Biochemist: A methionine at the very start of the target's chain sits in the binding site. The target is a DUF6884 domain-containing protein from Polyangiaceae: MFTEKQQGAKRVALVGCASLKSKKPAPAKDFYTSALFRAAYEYAEKTCDVVIIVSAFYGAVAPKTVLHPYDRNLRKFRKSEREDWGARTIGELLPSFRPLPQLVILAGEIYADALLHGAHWHNLPLPEQPLRRIRGCGVRVKWLKDNTPQQREENPMRGTA

The starting design is a 91-residue minibinder: QNIVDRIPVNEIKNPHVRRVKELYLRYAEGSGGRLSPGGVANILASFLSDSPDASPEARAFAREKKDEMPKKDLSDRAAARILYEFLKRFK

Folding the sequences together gives this model.
């Protein structure tokens, strides 16, 4: 569960889980081991105020929350079940981000479509989708790396968080 | 409505356990009152992260359930009972 109030956050990233998962408990940011996830997480961390990881089992998760191995795959769900997951997962975020920020989706197509449905269901502004028109895992990884700032100037407010 | 709603926040004296009830209430507001196994596991994981000085017994219960829930095919009702038992036992 994402538990902290995030007053003033302007951009919130939703980073999708990957098929490659740790076999051992680990923080969410370390639990998904694919190159695509790592590149997306780094991009999100450098370009957004808050990063949230979305899990087929856990829902909306903070990067430091320790996850236990699970076997759940949205690809096996009917479309309506994916949409229900999306509505629930977005709903879990709402209490922590009032007013709601700009959402930025960094996920594979199945997860992204479900989250878009969830945003629409909750009458939220259309999320940004940097990867929408980029097809292929390797091409997405390259785009994410090419578009991740090497260094972002420290904001005094961010440094004291 | 689920069984967790039967324990009012004002009956919970332990501040760490009261925070767990408050996390549940926040979850319920966002989910329309639906409480999934993943939601319960996430709440218990947050308790372990946020309350390192809670009693060893409460922490052991939360760790055991959080780690076991992804391995089982629990219903929403069974998951809600787990959170209810935590609140009832450690309040």
């Amino acid at each position: 569960m994402f538990t902290e109030k995030q007053q003033g956050a302007k951009r919130v990233a939703l980073v999708g889980c990957a098929s490659l998962k740790s076999k051992k408990p680990a923080p969410a940011k370390d639990f998904y081991t694919s190159a695509l996830f790592r590149a997306a997480y780094e991009y999100a961390e450098k370009t957004c105020d808050v990063v949230i990881i979305v899990s087929a089992f856990y829902g909306a998760v903070a990067p430091k929350t320790v996850l236990h191995p699970y076997d759940r795959n949205l690809r096996k769900f009917r479309k309506s079940e994916r949409e229900d997951w999306g509505a629930r997962t977005i709903g879990e975020l709402l209490p922590s981000f009032r007013p709601l920020p700009q959402l930025v989706i960094l996920a594979g197509e199945i997860y992204a479509d479900a989250l878009l449905h969830g945003a629409h269901w909750h009458n939220l502004p259309l999320p940004e989708q940097p990867l929408r028109r980029i097809r292929g895992c390797g091409v997405r990884v390259k785009w994410l790396k090419d578009n991740t700032p090497q260094q972002r100037e420290e904001n005094p407010m961010r440094g004291t968080a | 409505q689920n069984i967790v709603d039967r324990i009012p926040v004002n009956e919970i004296k332990n501040p760490h356990v009261r925070r767990v009830k408050e996390l549940y209430l926040r979850y319920a507001e966002g989910s329309g009152g639906r409480l999934s196994p993943g939601g319960v596991a996430n709440i218990l994981a947050s308790f372990l992260s946020d309350s390192p000085d809670a009693s060893p017994e409460a922490r052991a219960f939360a760790r055991e359930k959080k780690d076991e829930m992804p391995k089982k095919d629990l219903s929403d009702r069974a998951a809600a009972r787990i959170l209810y038992e935590f609140l009832k036992r450690f309040k």

Structural biologist: Every structure and binding effect here is computed, not measured. Binder helix 1 lies against target M1, T3, E92 and P95, helix 2 meets M1 and the loop carrying F57 and Y58, and helix 3 reaches H68 and Y70. Each candidate is compared with the parent sequence, meaning the best design so far.

Biochemist: Binder L23 rests on target T3, while binder N42 hydrogen-bonds to the backbone of target M1, Y58 and A60. Does L23N with N42V improve complementarity?

Structural biologist: No, predicted binding worsens, and no reliable pose emerges. Valine cannot make the amide's hydrogen bonds, which may matter, but either substitution could be responsible.

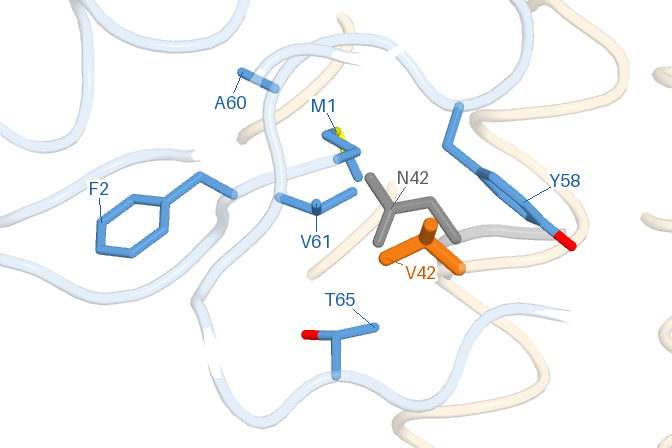
N42V near target M1, Y58 and A60, with the old side chain gray, the new one orange and target residues blue. The close-ups each come from a single predicted structure, whose polar contacts are dashed; the text follows the consensus of the predictions, so the two can differ.

Biochemist: In binder helix 1, L23 touches target T3, and Y27 lies against target M1 and E92. Would L23I with Y27D be a stronger or weaker candidate?

Structural biologist: Weaker, by prediction, with its placement uncertain. Aspartate removes an aromatic surface and could repel target E92, though its effect is not isolated.

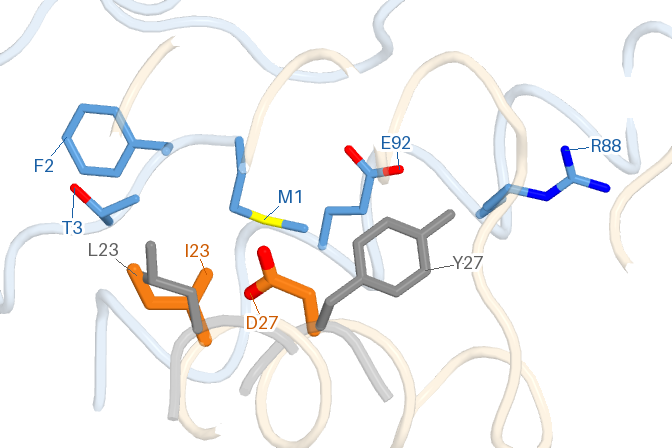
Y27D and L23I, laid onto the parent's pose, near target M1, T3 and E92.

Biochemist: Binder R63, in helix 3, has no lasting target contact. What is the net effect of R63W?

Structural biologist: A large predicted gain, so this becomes the parent sequence. Tryptophan settles against target P25, V66 and H68, and binder K66 gains contacts with the latter two. The broad ring probably covers a partly nonpolar patch that suits arginine poorly.

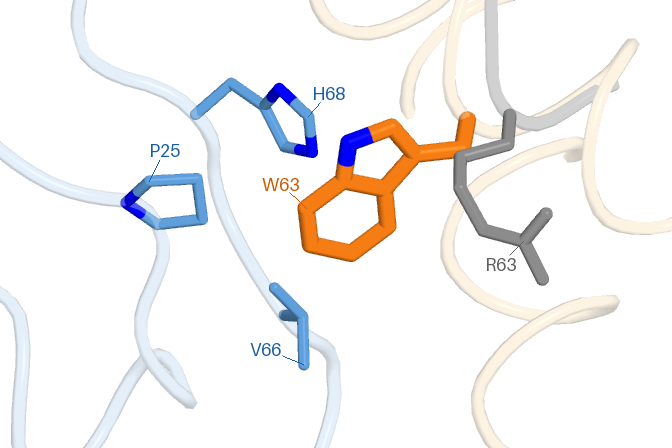
R63W beside target P25, V66 and H68.

Biochemist: Binder loop residue S36 just grazes target R88. Do you estimate that S36W improves, impairs or maintains binding?

Structural biologist: It likely maintains it, and serine stays. The modelled ring lies on R88, and binder R26 reaches target K5, but these added contacts bring no evident benefit.

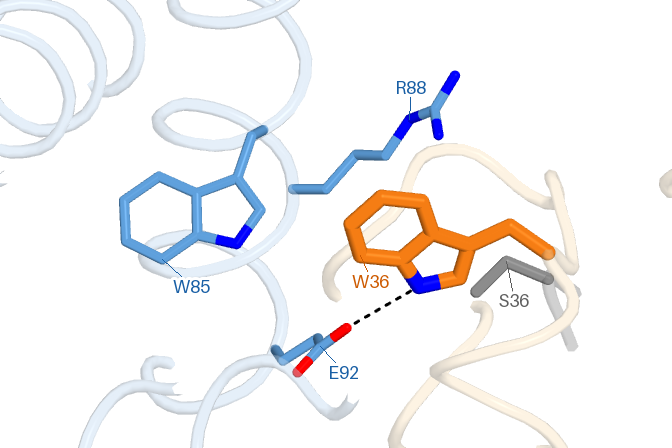
S36W near target W85, R88 and E92.

Biochemist: Binder G38, in helix 2, lightly brushes target F57 and Y58. What is the expected outcome of G38V?

Structural biologist: Binding is likely much impaired relative to the parent sequence, and no dependable pose is found. Glycine presumably lets the helix approach the target closely, leaving no room for a branched side chain.

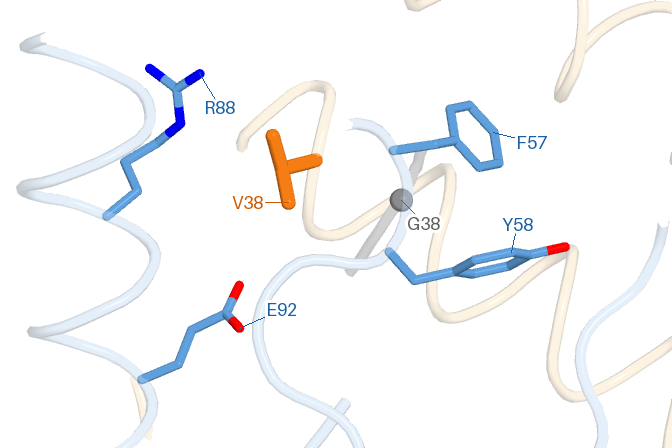
G38V among target F57, Y58, R88 and E92.

Biochemist: Binder N42, in helix 2, hydrogen-bonds to the backbone of target Y58 and A60. With N42I, would the complex be more or less stable?

Structural biologist: Far less stable, the prediction says, with no settled arrangement. Like valine earlier, isoleucine offers those backbone groups no polar partner, which suggests that the amide anchors this helix.

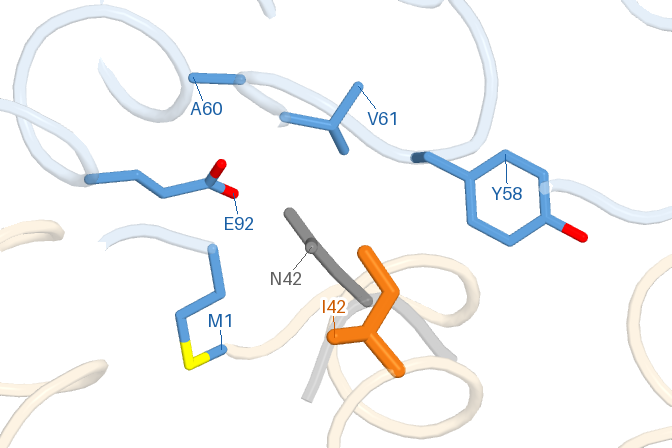
N42I beside target M1, Y58 and A60.

Biochemist: Binder K66, in helix 3, leans on target H68 and hydrogen-bonds to both it and the backbone of target V66. Does K66V improve the fit?

Structural biologist: Yes, predicted binding improves greatly, and K66V joins R63W in the parent sequence. Valine still touches H68, binder S49 now bonds to the target V66 backbone, and binder D50 forms a salt bridge with target K64. Removing a long, charged side chain may let helix 2 seat better.

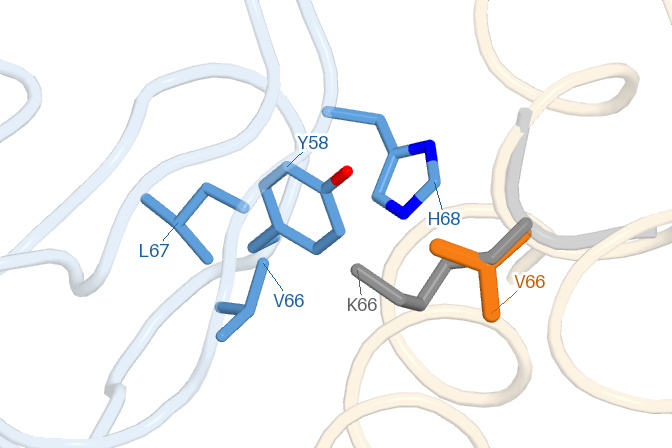
Binder K66V near target Y58, V66 and H68.

Biochemist: In this parent sequence, binder L23 has no persistent target contact. Would L23A bind more strongly or more weakly?

Structural biologist: Neither; it is predicted to be equivalent, so leucine stays. Alanine only skims target T3, and bulk here seems dispensable.

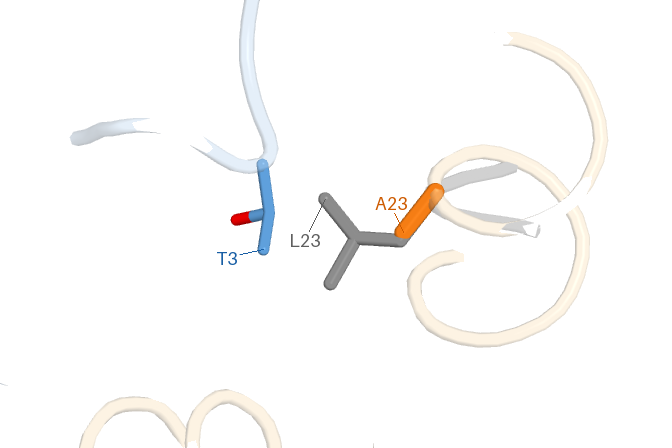
L23A beside target T3.

Biochemist: Binder V66 rests against target H68. What net change comes with V66S?

Structural biologist: Essentially none in computed binding, so valine remains. Serine also touches H68, although binder S49 loses its backbone hydrogen bond. Being compact and uncharged may matter more at binder position 66 than being hydrophobic.

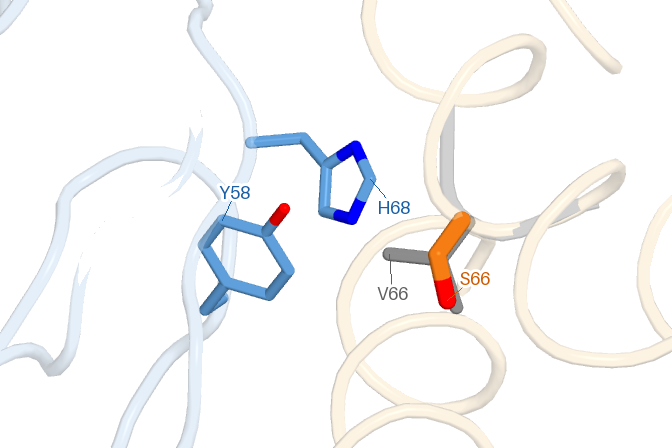
Binder V66S near target Y58 and H68.

Biochemist: Binder G38 grazes target F57 and Y58, and A41, a helical turn along, nestles against both. How do you expect G38Y with A41V to affect binding?

Structural biologist: The pair likely impairs it severely, and the binder cannot be placed with confidence. Both substitutions add bulk to a closely apposed face, so crowding is plausible, as with G38V.

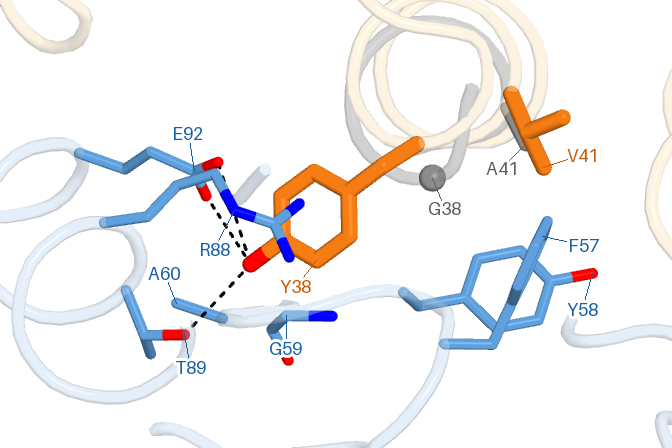
G38Y and A41V near target F57, Y58, R88 and E92.

Biochemist: Binder R26, in helix 1, lies along target P95. How should R26A compare with the parent sequence?

Structural biologist: Predicted binding is comparable, and arginine is retained. Alanine hardly reaches P95, so that packing probably contributes little.

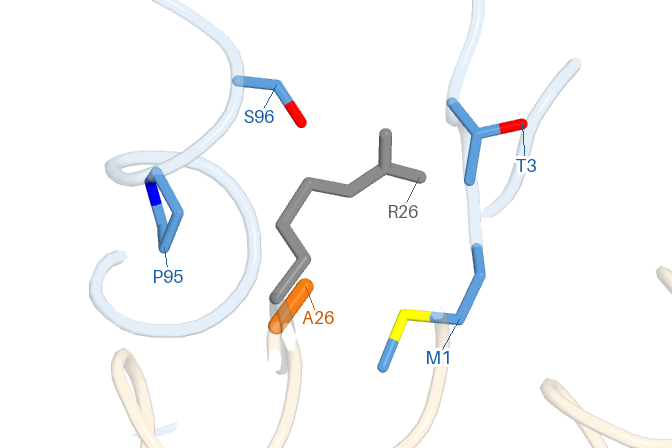
R26A near target T3, P95 and S96.

Biochemist: In binder helix 2, A45 skims target T65 and V66, and S49 bonds to that valine's backbone. Would A45Q with S49I stabilize or destabilize the complex?

Structural biologist: The modelled complex is much less stable. Glutamine touches both target residues and takes over the backbone bond, isoleucine meets T65, and binder D76 pairs with target R88. However, binder A41 loses target F57, N42 loses its bond to Y58, and D50 loses K64. The larger side chains may together lever the helix out of position.

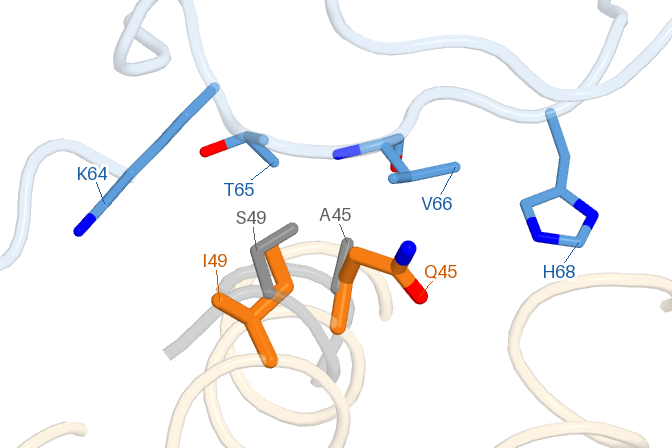
A45Q and S49I beside target K64, T65 and V66.

Biochemist: Binder A41 sits against target F57 and Y58, and binder W63 against target H68. Does A41H with W63M improve complementarity?

Structural biologist: No, predicted binding is far worse, with no trustworthy pose. Histidine may crowd the target's rings, while methionine gives up an aromatic face; their effects cannot be separated.

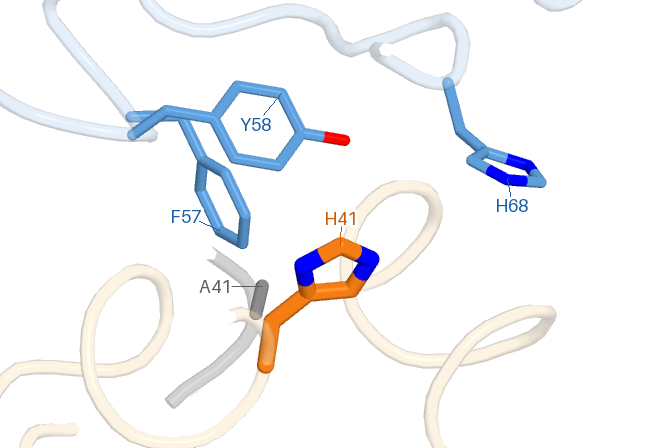
A41H near target F57, Y58 and H68.

Biochemist: Binder A41 contacts those same two rings, and binder S49 bonds to the target V66 backbone. Is A41V with S49H a stronger or weaker candidate?

Structural biologist: Much weaker, it seems from the prediction. Valine still touches both rings and binder D76 pairs with target R88, but histidine finds no steady partner. Binder N42 loses its bond to target A60, and the salt bridge to target K64 goes. Added bulk may again displace helix 2.

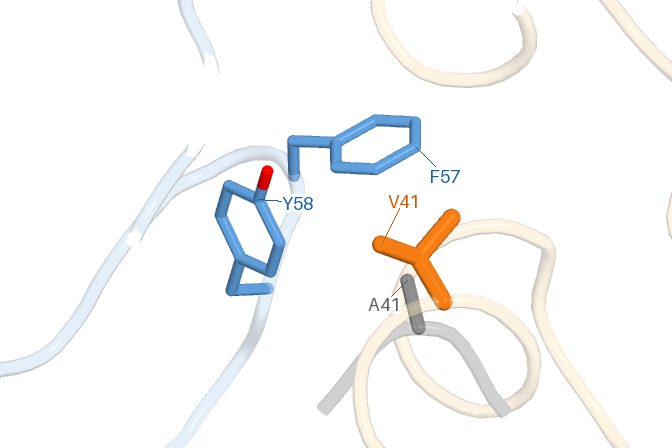
A41V against target F57 and Y58.

Biochemist: Binder W63 lies on target H68. What is the net effect of W63F?

Structural biologist: No appreciable effect is predicted, and tryptophan stays. Phenylalanine keeps the H68 contact, suggesting that a smaller aromatic ring is enough.

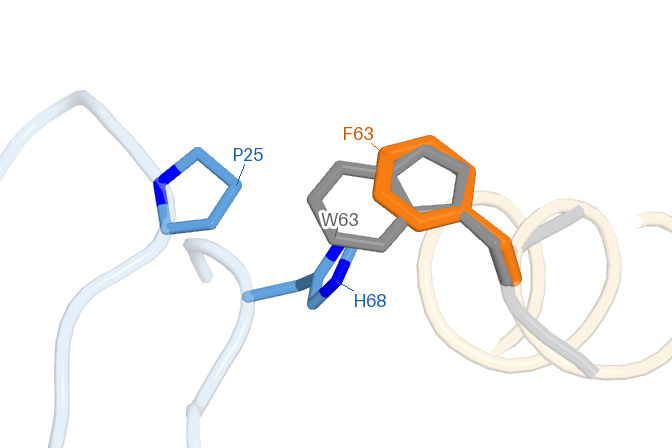
W63F beside target P25 and H68.

Biochemist: Binder A45 makes only glancing contact with target T65 and V66. Would you estimate that A45G improves, impairs or maintains binding?

Structural biologist: It likely maintains it, so the parent sequence stands. In the model, glycine's backbone bonds to that of target V66, while binder S49 loses its bond there. Binder R19, S46 and L48 gain contacts with target T3, T65 and V66, respectively. These changes may roughly cancel.

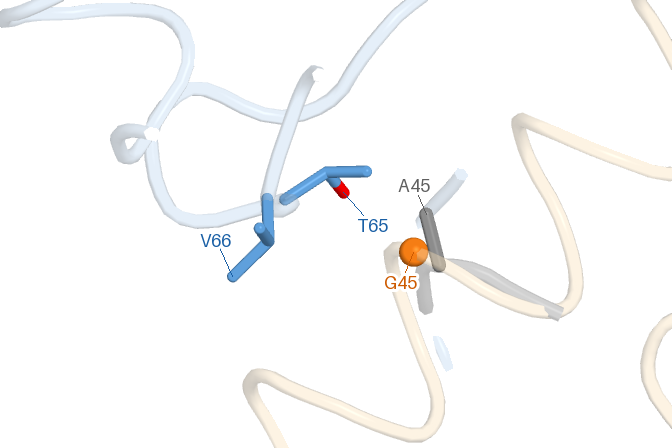
A45G beside target T65 and V66.

Biochemist: Binder S31, in helix 1, has no regular target contact, and binder S36 brushes target R88. What is expected of S31T with S36T?

Structural biologist: Binding is likely improved, and both enter the parent sequence. Binder T31 meets target E92 and T36 meets R88, while binder L23 and R34 gain packing on target M1 and R88, respectively. The added methyl groups may fill small gaps while preserving polarity, though neither substitution can be credited alone.

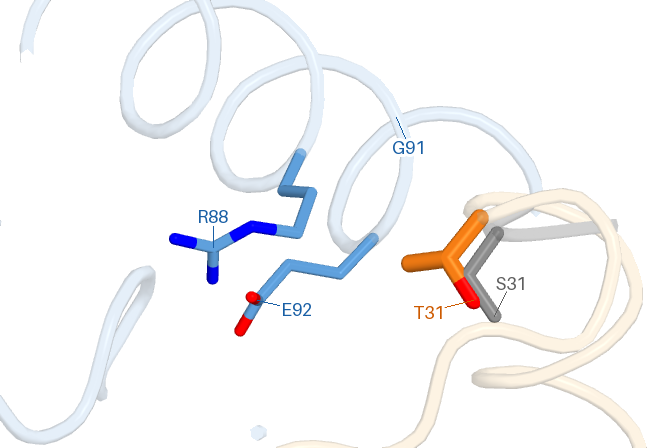
S31T near target R88, G91 and E92.

Biochemist: Binder V66 still touches target H68. Would V66E make the complex more or less stable?

Structural biologist: Far less stable, as computed. Glutamate keeps the H68 contact and hydrogen-bonds to target Y58, but binder L23 loses target M1, and binder R26 and S49 lose their bonds to the target backbone. As with lysine, the cost of partly burying a long, charged side chain may outweigh its hydrogen bonding.

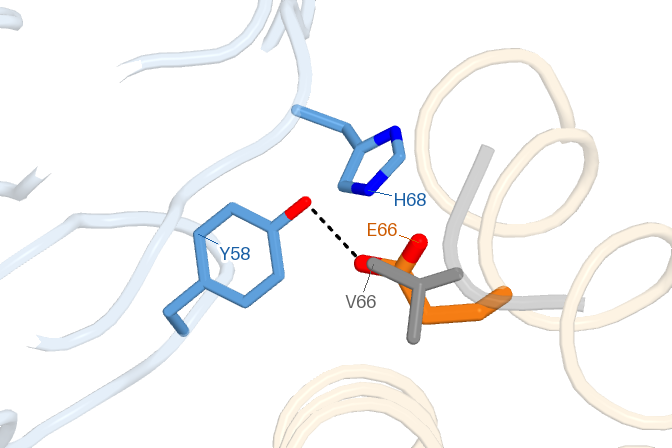
Binder V66E near target Y58 and H68.

Biochemist: Which candidate ranks best overall?

Structural biologist: The one carrying S31T, S36T, R63W and K66V, which has a confidently modelled interface and is predicted to bind far better than the start: QNIVDRIPVNEIKNPHVRRVKELYLRYAEGTGGRLTPGGVANILASFLSDSPDASPEARAFAWEKVDEMPKKDLSDRAAARILYEFLKRFK

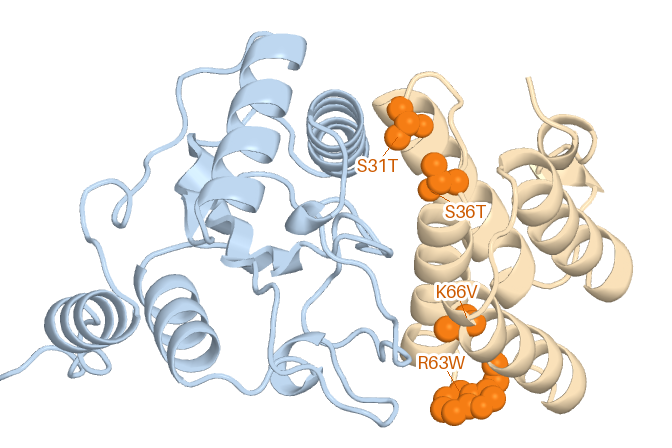
The whole final complex, with the target pale blue, the binder pale orange and side chains that differ from the start as orange spheres.

Biochemist: What does this target want from a binder?

Structural biologist: The predictions favor a closely seated helix 2, with binder N42 bonding to the backbone of target M1, Y58 and A60, and small G38 and A41 facing target F57 and Y58. Beside target H68, they favor an aromatic ring at binder position 63 and a compact, uncharged residue at 66. Threonines at binder positions 31 and 36 help as a pair, near target E92 and R88, whereas binder L23 and R26 each tolerate alanine.

They disfavor a branched hydrophobic residue at binder position 42, lysine or glutamate at 66, and bulk at 38. Enlarging 41, 45 or 49 also looks risky, though that evidence comes only from paired substitutions.